Interviewer: How can a small helical protein grip a surface that mixes acidic side chains, which are costly to pull away from water, with exposed nonpolar ones? That is the problem posed by this site on Xaa-Pro aminopeptidase from Phyllobacteriaceae.

The target sequence is MGDNDTKLIRLPLEASDQQILNAVRTWCAALAAEDYEGARSMVRAPGWTAEKLRKTIEGYDGYNQSGEYPHRLSPLDTAEYRPGDEPVNNPWPRHEVDRDEGLISVWFDLPLDGYWSDLTATFSVETEGHATVLYLDMVHVM

The starting minibinder is MEREKEKILRLSERRFAIFNPLLGRILPKRSRGKKRKGNRSRLRELMKEARRQARKELKKLMEE

In silico complex, binder last:
């Protein structure tokens, strides 16, 4: 399943930061729809399966106090800040492309259960032939 | 075409094998539970260093 490239997101060579972030948003939309197979197919993700993505999201245990499982990734445009989490001194959510001596990566905070969270996806951005693609590095509490 | 795709996939798997353990060393192995915020700026810098290290190791292996 992860070897099927028909759903892989392909960006132009030298994709802009905005093009890269929009691709991540498309990936997030699949997760918000609980389409874990679709999300898995959109990116290169050695070491990840749709089931691992699902378990990582549903089993989130960052600053959730009650253990109200399963958690759900929220549509990005519906997410709010929990009281006290407003971003005055805390860049949250962080959705950024980092370009560091030719390395290109993404830091992308995820919303859960209607609220921005410290569950974060990181990607590496690589060229494959004539396209730019995303490699999922990690989804983890950060 | 097929040989180029195969080379890309092999490098991808090799890169993951190098990079993933480096991230595992700097990320919490378990959630901190009740703490809501860590030093995210420091973590972000450590991840940049891990990416640089992984690139260096991959280049070294490709030069054999």

Designer: The binder brings two helices to the site, the first offering mostly nonpolar contacts and the second mostly basic ones. Every effect on binding that we discuss comes from computed structures, with no laboratory measurement behind it. Each variant is compared with the parent sequence, meaning the best design so far.

Interviewer: What does R44->K do in the binder's second helix?

Designer: The predicted effect is negative. The arginine forms salt bridges with target E96 and D98 and lies against W107 and the like-charged R94. With lysine, no reliable pose emerges. The charge is unchanged, so arginine's broad, flat tip probably matters.

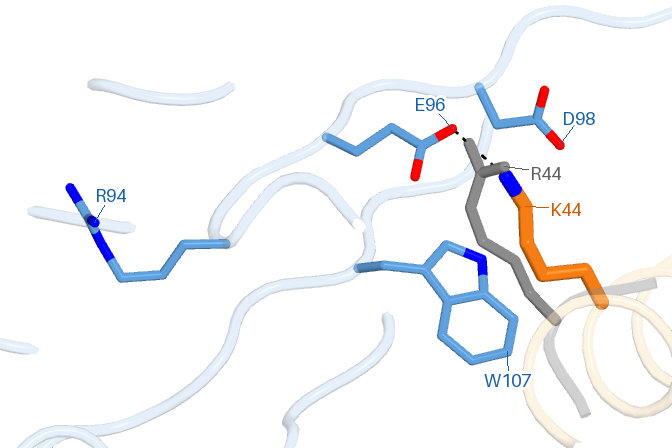
R44->K beside target R94, E96, D98 and W107, with the old side chain gray, the new one orange and target residues blue. Here and below, any dashes link polar atoms that lie close in one sampled model; some don't hold up in repeat predictions, and the text doesn't count them.

Interviewer: And F16->W with L43->N, one in each helix?

Designer: This variant is expected to be a much weaker binder. F16 rests on the target's P46 and G47 loop, and L43 on target M142. The variant's placement is uncertain. Either the larger ring or the polar amide could be responsible.

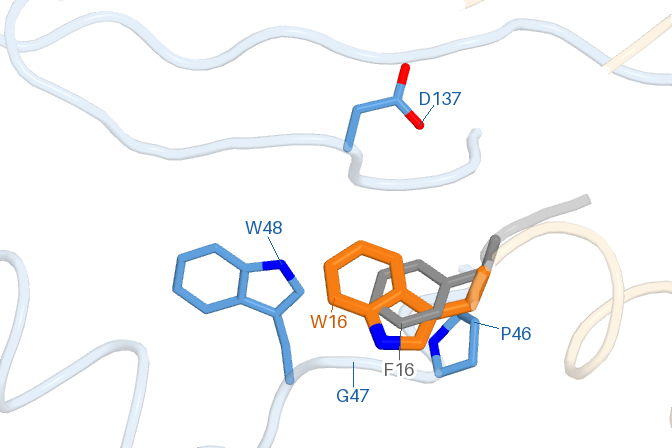
F16->W near target P46, G47, W48 and D137.

Interviewer: What about F19->N in the first helix?

Designer: It is predicted to diminish binding. Phenylalanine leans on target D137, whereas asparagine only grazes D137 and M138. The binder shifts, losing contacts with target E128, Y135 and P46 while gaining others through its second helix. Nonpolar bulk here may help seat the first helix.

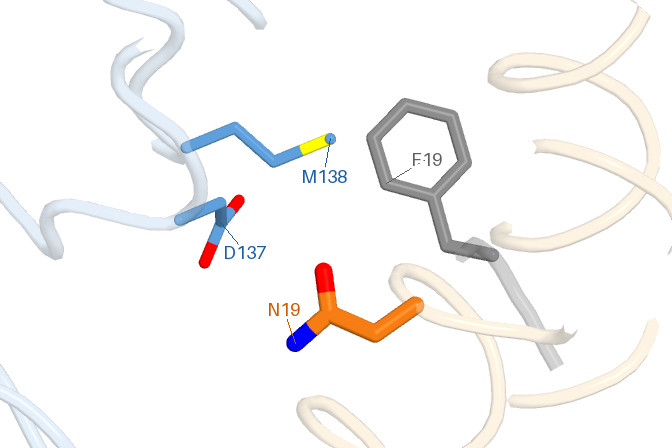
F19->N near target D137 and M138, with the old binder overlaid on the new pose.

Interviewer: How does R55->D fare, late in the second helix?

Designer: It is predicted to destabilize the complex. Arginine hydrogen-bonds to the backbone of target E101 and covers L103, which aspartate hardly reaches. A short, negative side chain probably suits this acidic loop poorly.

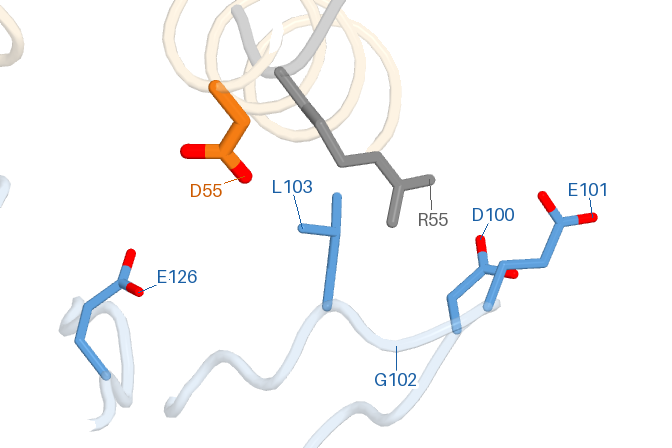
R55->D with target D100, E101, G102, L103 and E126.

Interviewer: Take L23->Q and L27->F, both in the first helix.

Designer: The predicted effect is strongly negative. Both leucines touch target M138, and L27 also meets H140 and M142. The variant has no dependable pose. Added polarity or added bulk could spoil this patch, but the pair doesn't tell us which.

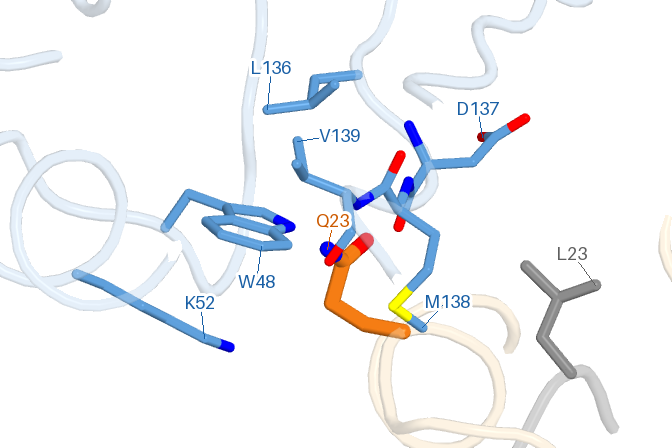
L23->Q near target W48, M138 and V139, with the variant overlaid on the earlier pose.

Interviewer: What happens with F19->Y and R51->K?

Designer: Together they are predicted to diminish binding. Tyrosine keeps the contact with target D137. Lysine retains arginine's salt bridge to D137, hydrogen-bonds to target S105 and S124, and touches L103. Some contacts elsewhere are exchanged, but nothing clearly explains the decline.

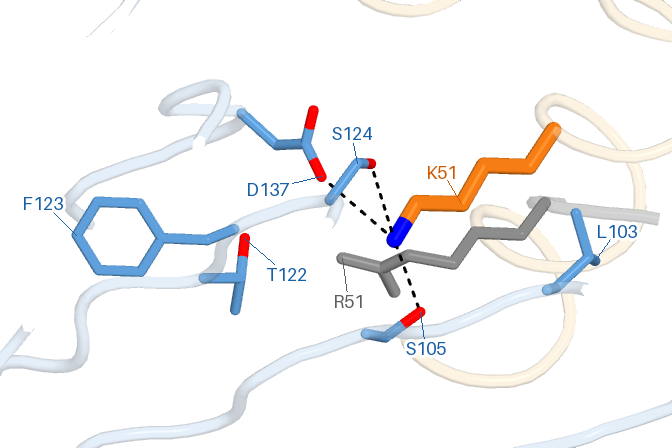
R51->K among target L103, S105, S124 and D137.

Interviewer: And L23->F with R51->F?

Designer: That variant is expected to be a weaker binder. F23 still meets target M138. F51 lies against target S105, W107, T122 and D137, but cannot form the salt bridge. The pose moves, and binder F16 leaves its loop. Lost charge pairing is one plausible cause, though the replacements aren't separated.

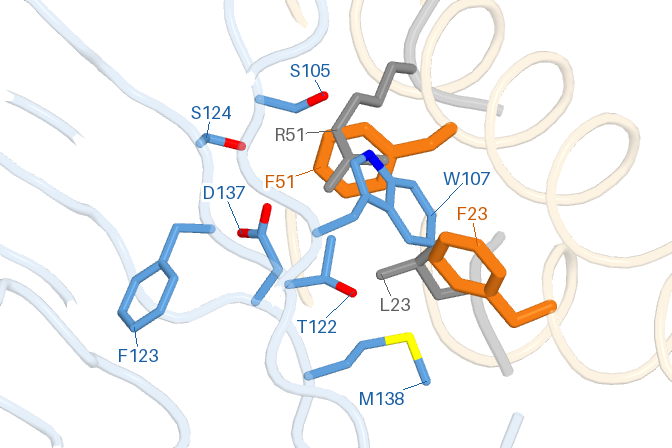
R51->F and L23->F with target S105, W107, T122, D137 and M138.

Interviewer: What comes of F16->P plus R55->F?

Designer: They are predicted to destabilize the complex severely, leaving no trustworthy pose. Proline removes the ring that covers target P46 and G47, and can kink a helix. Phenylalanine cannot supply arginine's hydrogen bond to target E101. Either could contribute.

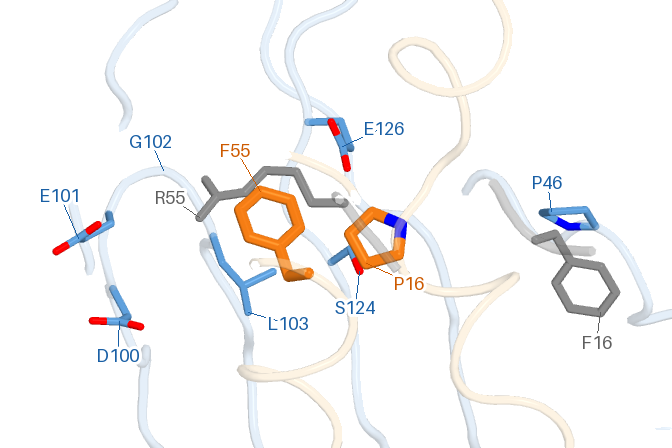
R55->F and F16->P with target P46, E101 and L103.

Interviewer: How about L23->Y and L43->V?

Designer: The predicted effect is negative. Tyrosine keeps target M138, adds H140 and hydrogen-bonds to the V139 backbone. Valine keeps target M142 and adds W107. However, the binder shifts, and its R15 loses a salt bridge to target E126. The local gains may come at the expense of the overall fit.

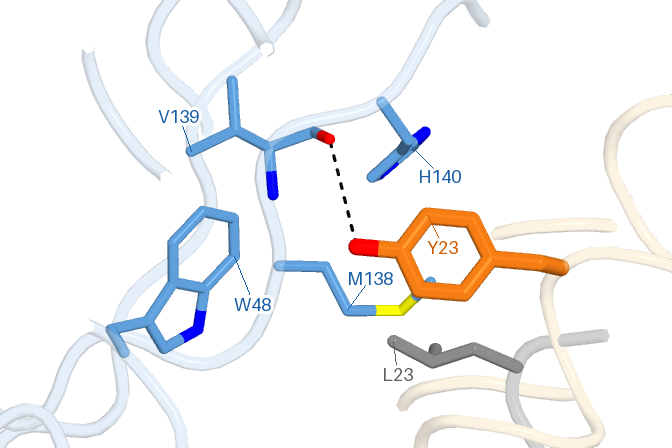
L23->Y near target M138, V139 and H140, with the old binder overlaid on the new pose.

Interviewer: What do L9->Y and L27->H do in the first helix?

Designer: They are predicted to diminish binding sharply. L9 only brushes the target's R44, while L27 sits against target M138, H140 and M142. The variant cannot be placed with confidence, so whether the bulky tyrosine or the more polar histidine matters more stays open.

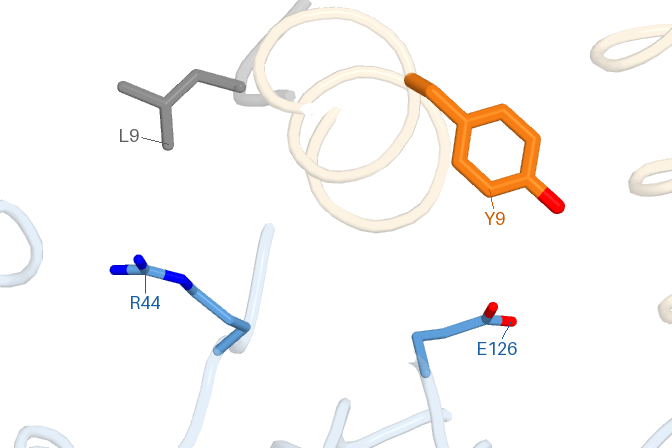
L9->Y near target R44 and E126, with the variant overlaid on the earlier pose.

Interviewer: And R15->L, in the same helix?

Designer: We get what is expected to be a weaker binder, with no reliable pose. R15 bridges target E126 and D137 and hydrogen-bonds to S124. Leucine can do none of this, which likely leaves those acids without a partner from this helix.

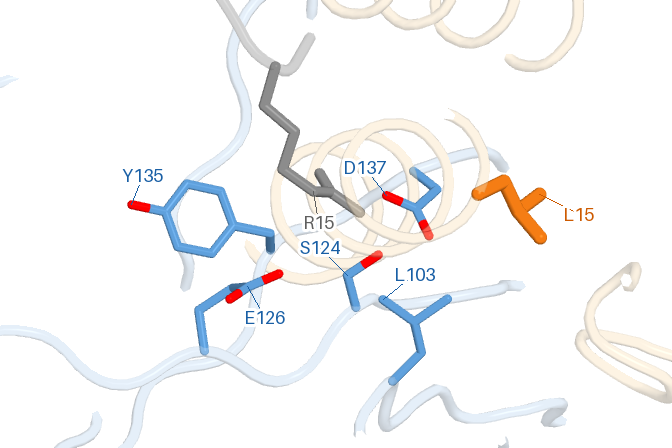
R15->L near target S124, E126 and D137, with the variant overlaid on the earlier pose.

Interviewer: What does L43->S do by itself?

Designer: It is predicted to destabilize the complex greatly. Leucine nestles against target M142, and with small, polar serine the binding mode becomes uncertain. This single replacement suggests that the position needs a nonpolar side chain.

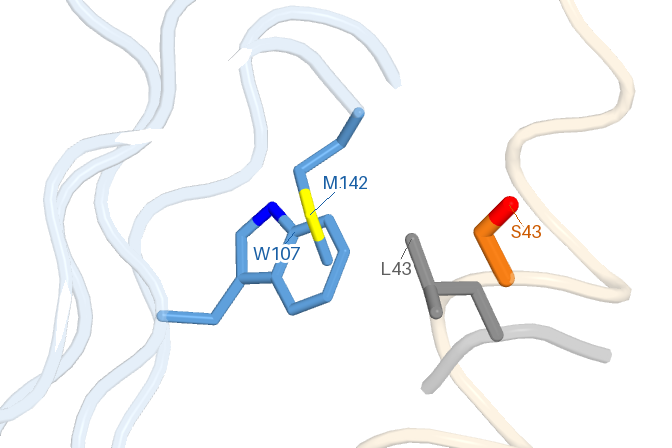
L43->S beside target W107 and M142.

Interviewer: Consider L9->F with F19->Y.

Designer: The predicted effect is strongly negative, and no dependable pose appears. L9 only skims target R44, and F19 touches target D137. Tyrosine kept that contact in an earlier variant, so suspicion falls on the ring at position 9, though it isn't isolated.

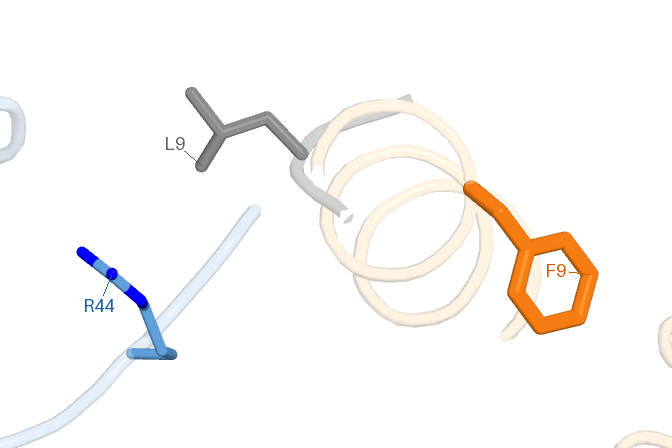
L9->F near target R44, with the variant overlaid on the earlier pose.

Interviewer: What about N20->F in the first helix?

Designer: The variant is expected to be a far weaker binder, and its placement is unresolved. Asparagine makes only glancing contact with target D137 and M138, so lost contacts explain little. There may be no room for a ring.

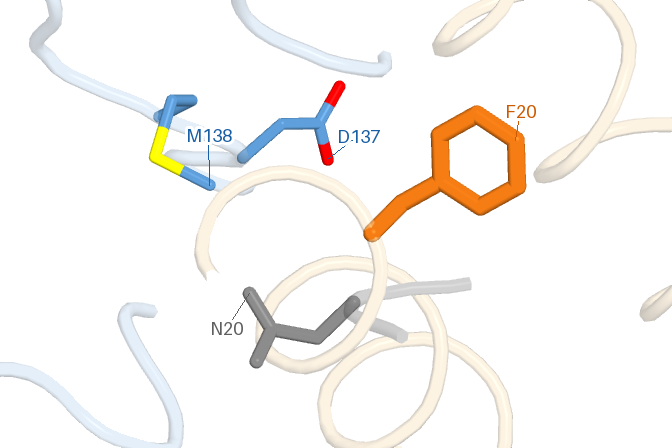
N20->F near target D137 and M138, with the variant overlaid on the earlier pose.

Interviewer: And P28->H, at the end of the first helix, with K48->R in the second?

Designer: The pair is predicted to boost binding, and becomes the parent sequence. P28 makes a backbone hydrogen bond to target H140, while histidine has no lasting target contact. R48 keeps lysine's salt bridge to target D98 and also reaches D100. Elsewhere, binder R40 and R44 gain contact with target W92, R44 moves away from target R94, and F19 loosens from target D137. Arginine's reach may help, but neither replacement can take the credit alone.

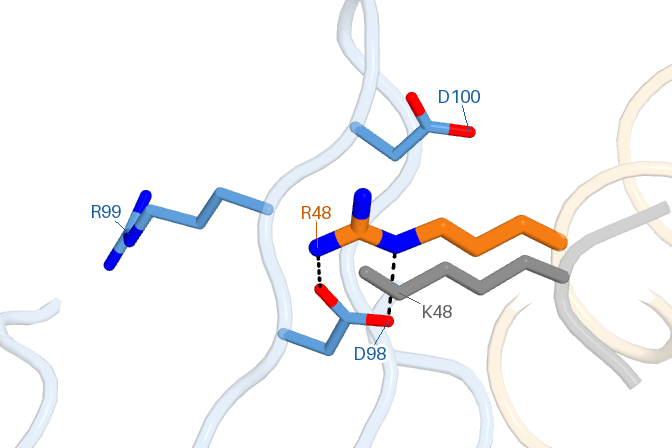
K48->R beside target D98, R99 and D100.

Interviewer: What does F16->L do to that parent sequence?

Designer: It is predicted to diminish binding greatly, with no credible pose. Leucine is nonpolar too, but it probably cannot cover target P46 and G47 as phenylalanine's flat ring does.

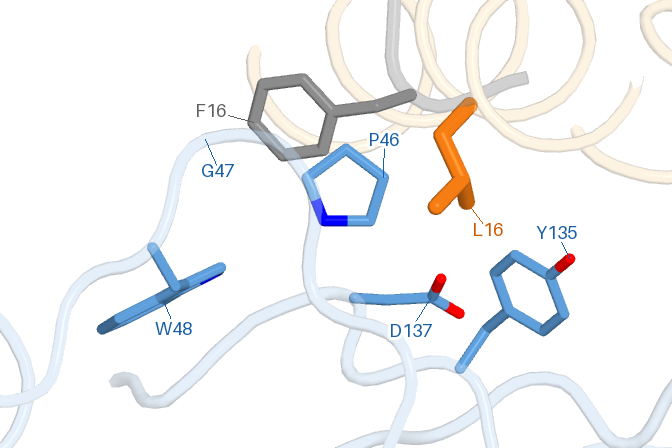
F16->L near target P46, G47, W48, Y135 and D137.

Interviewer: And F19->L?

Designer: This is predicted to stabilize the complex, so it is carried forward. In the parent sequence, F19 scarcely touches target S124 and D137, whereas leucine settles against D137. Binder K5 gains a salt bridge to target D5, and L9 meets target R44, although R15 loses some packing. Leucine may fit more easily than a ring while keeping the nonpolar bulk that asparagine lacks.

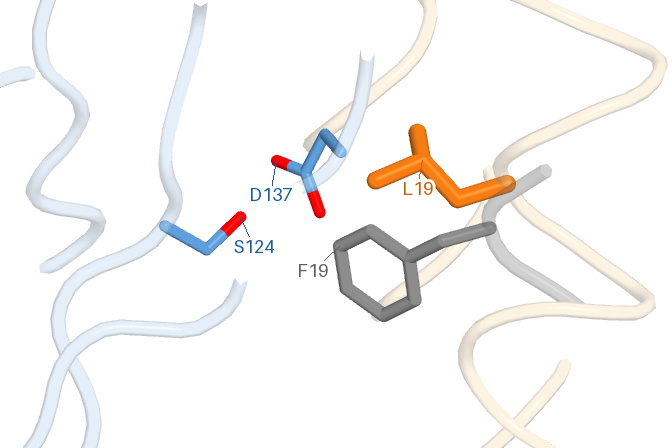
F19->L beside target S124 and D137.

Interviewer: Which design is best overall?

Designer: The one carrying F19->L, P28->H and K48->R. It is expected to be a much stronger binder than the start, and its interface is modelled with confidence.

Its sequence is MEREKEKILRLSERRFAILNPLLGRILHKRSRGKKRKGNRSRLRELMREARRQARKELKKLMEE

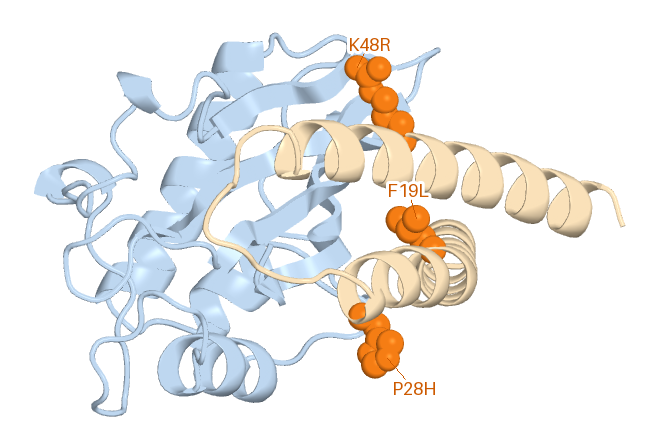
The final complex, with the target pale blue, the binder pale orange and the changed side chains as orange spheres.

Interviewer: So what does this target want from a binder?

Designer: The predictions favor arginines facing its acids: binder R15 at target E126 and D137, R44 at E96, and R55 at E101. Binder R40, R48, R51 and R52 add salt bridges, though their individual worth is untested.

They also favor well-fitted nonpolar side chains: binder F16 over target P46 and G47, L19 against D137, and L43 by W107. Binder L23 and L27 cover the M138 patch, but were only replaced in pairs.

They argue against lysine at binder position 44, an acid at 55, leucine at 15 or 16, small polar residues at 19 or 43, and a ring at 20 or possibly 9. Matching the charge or greasiness of a side chain appears insufficient here unless its shape fits too.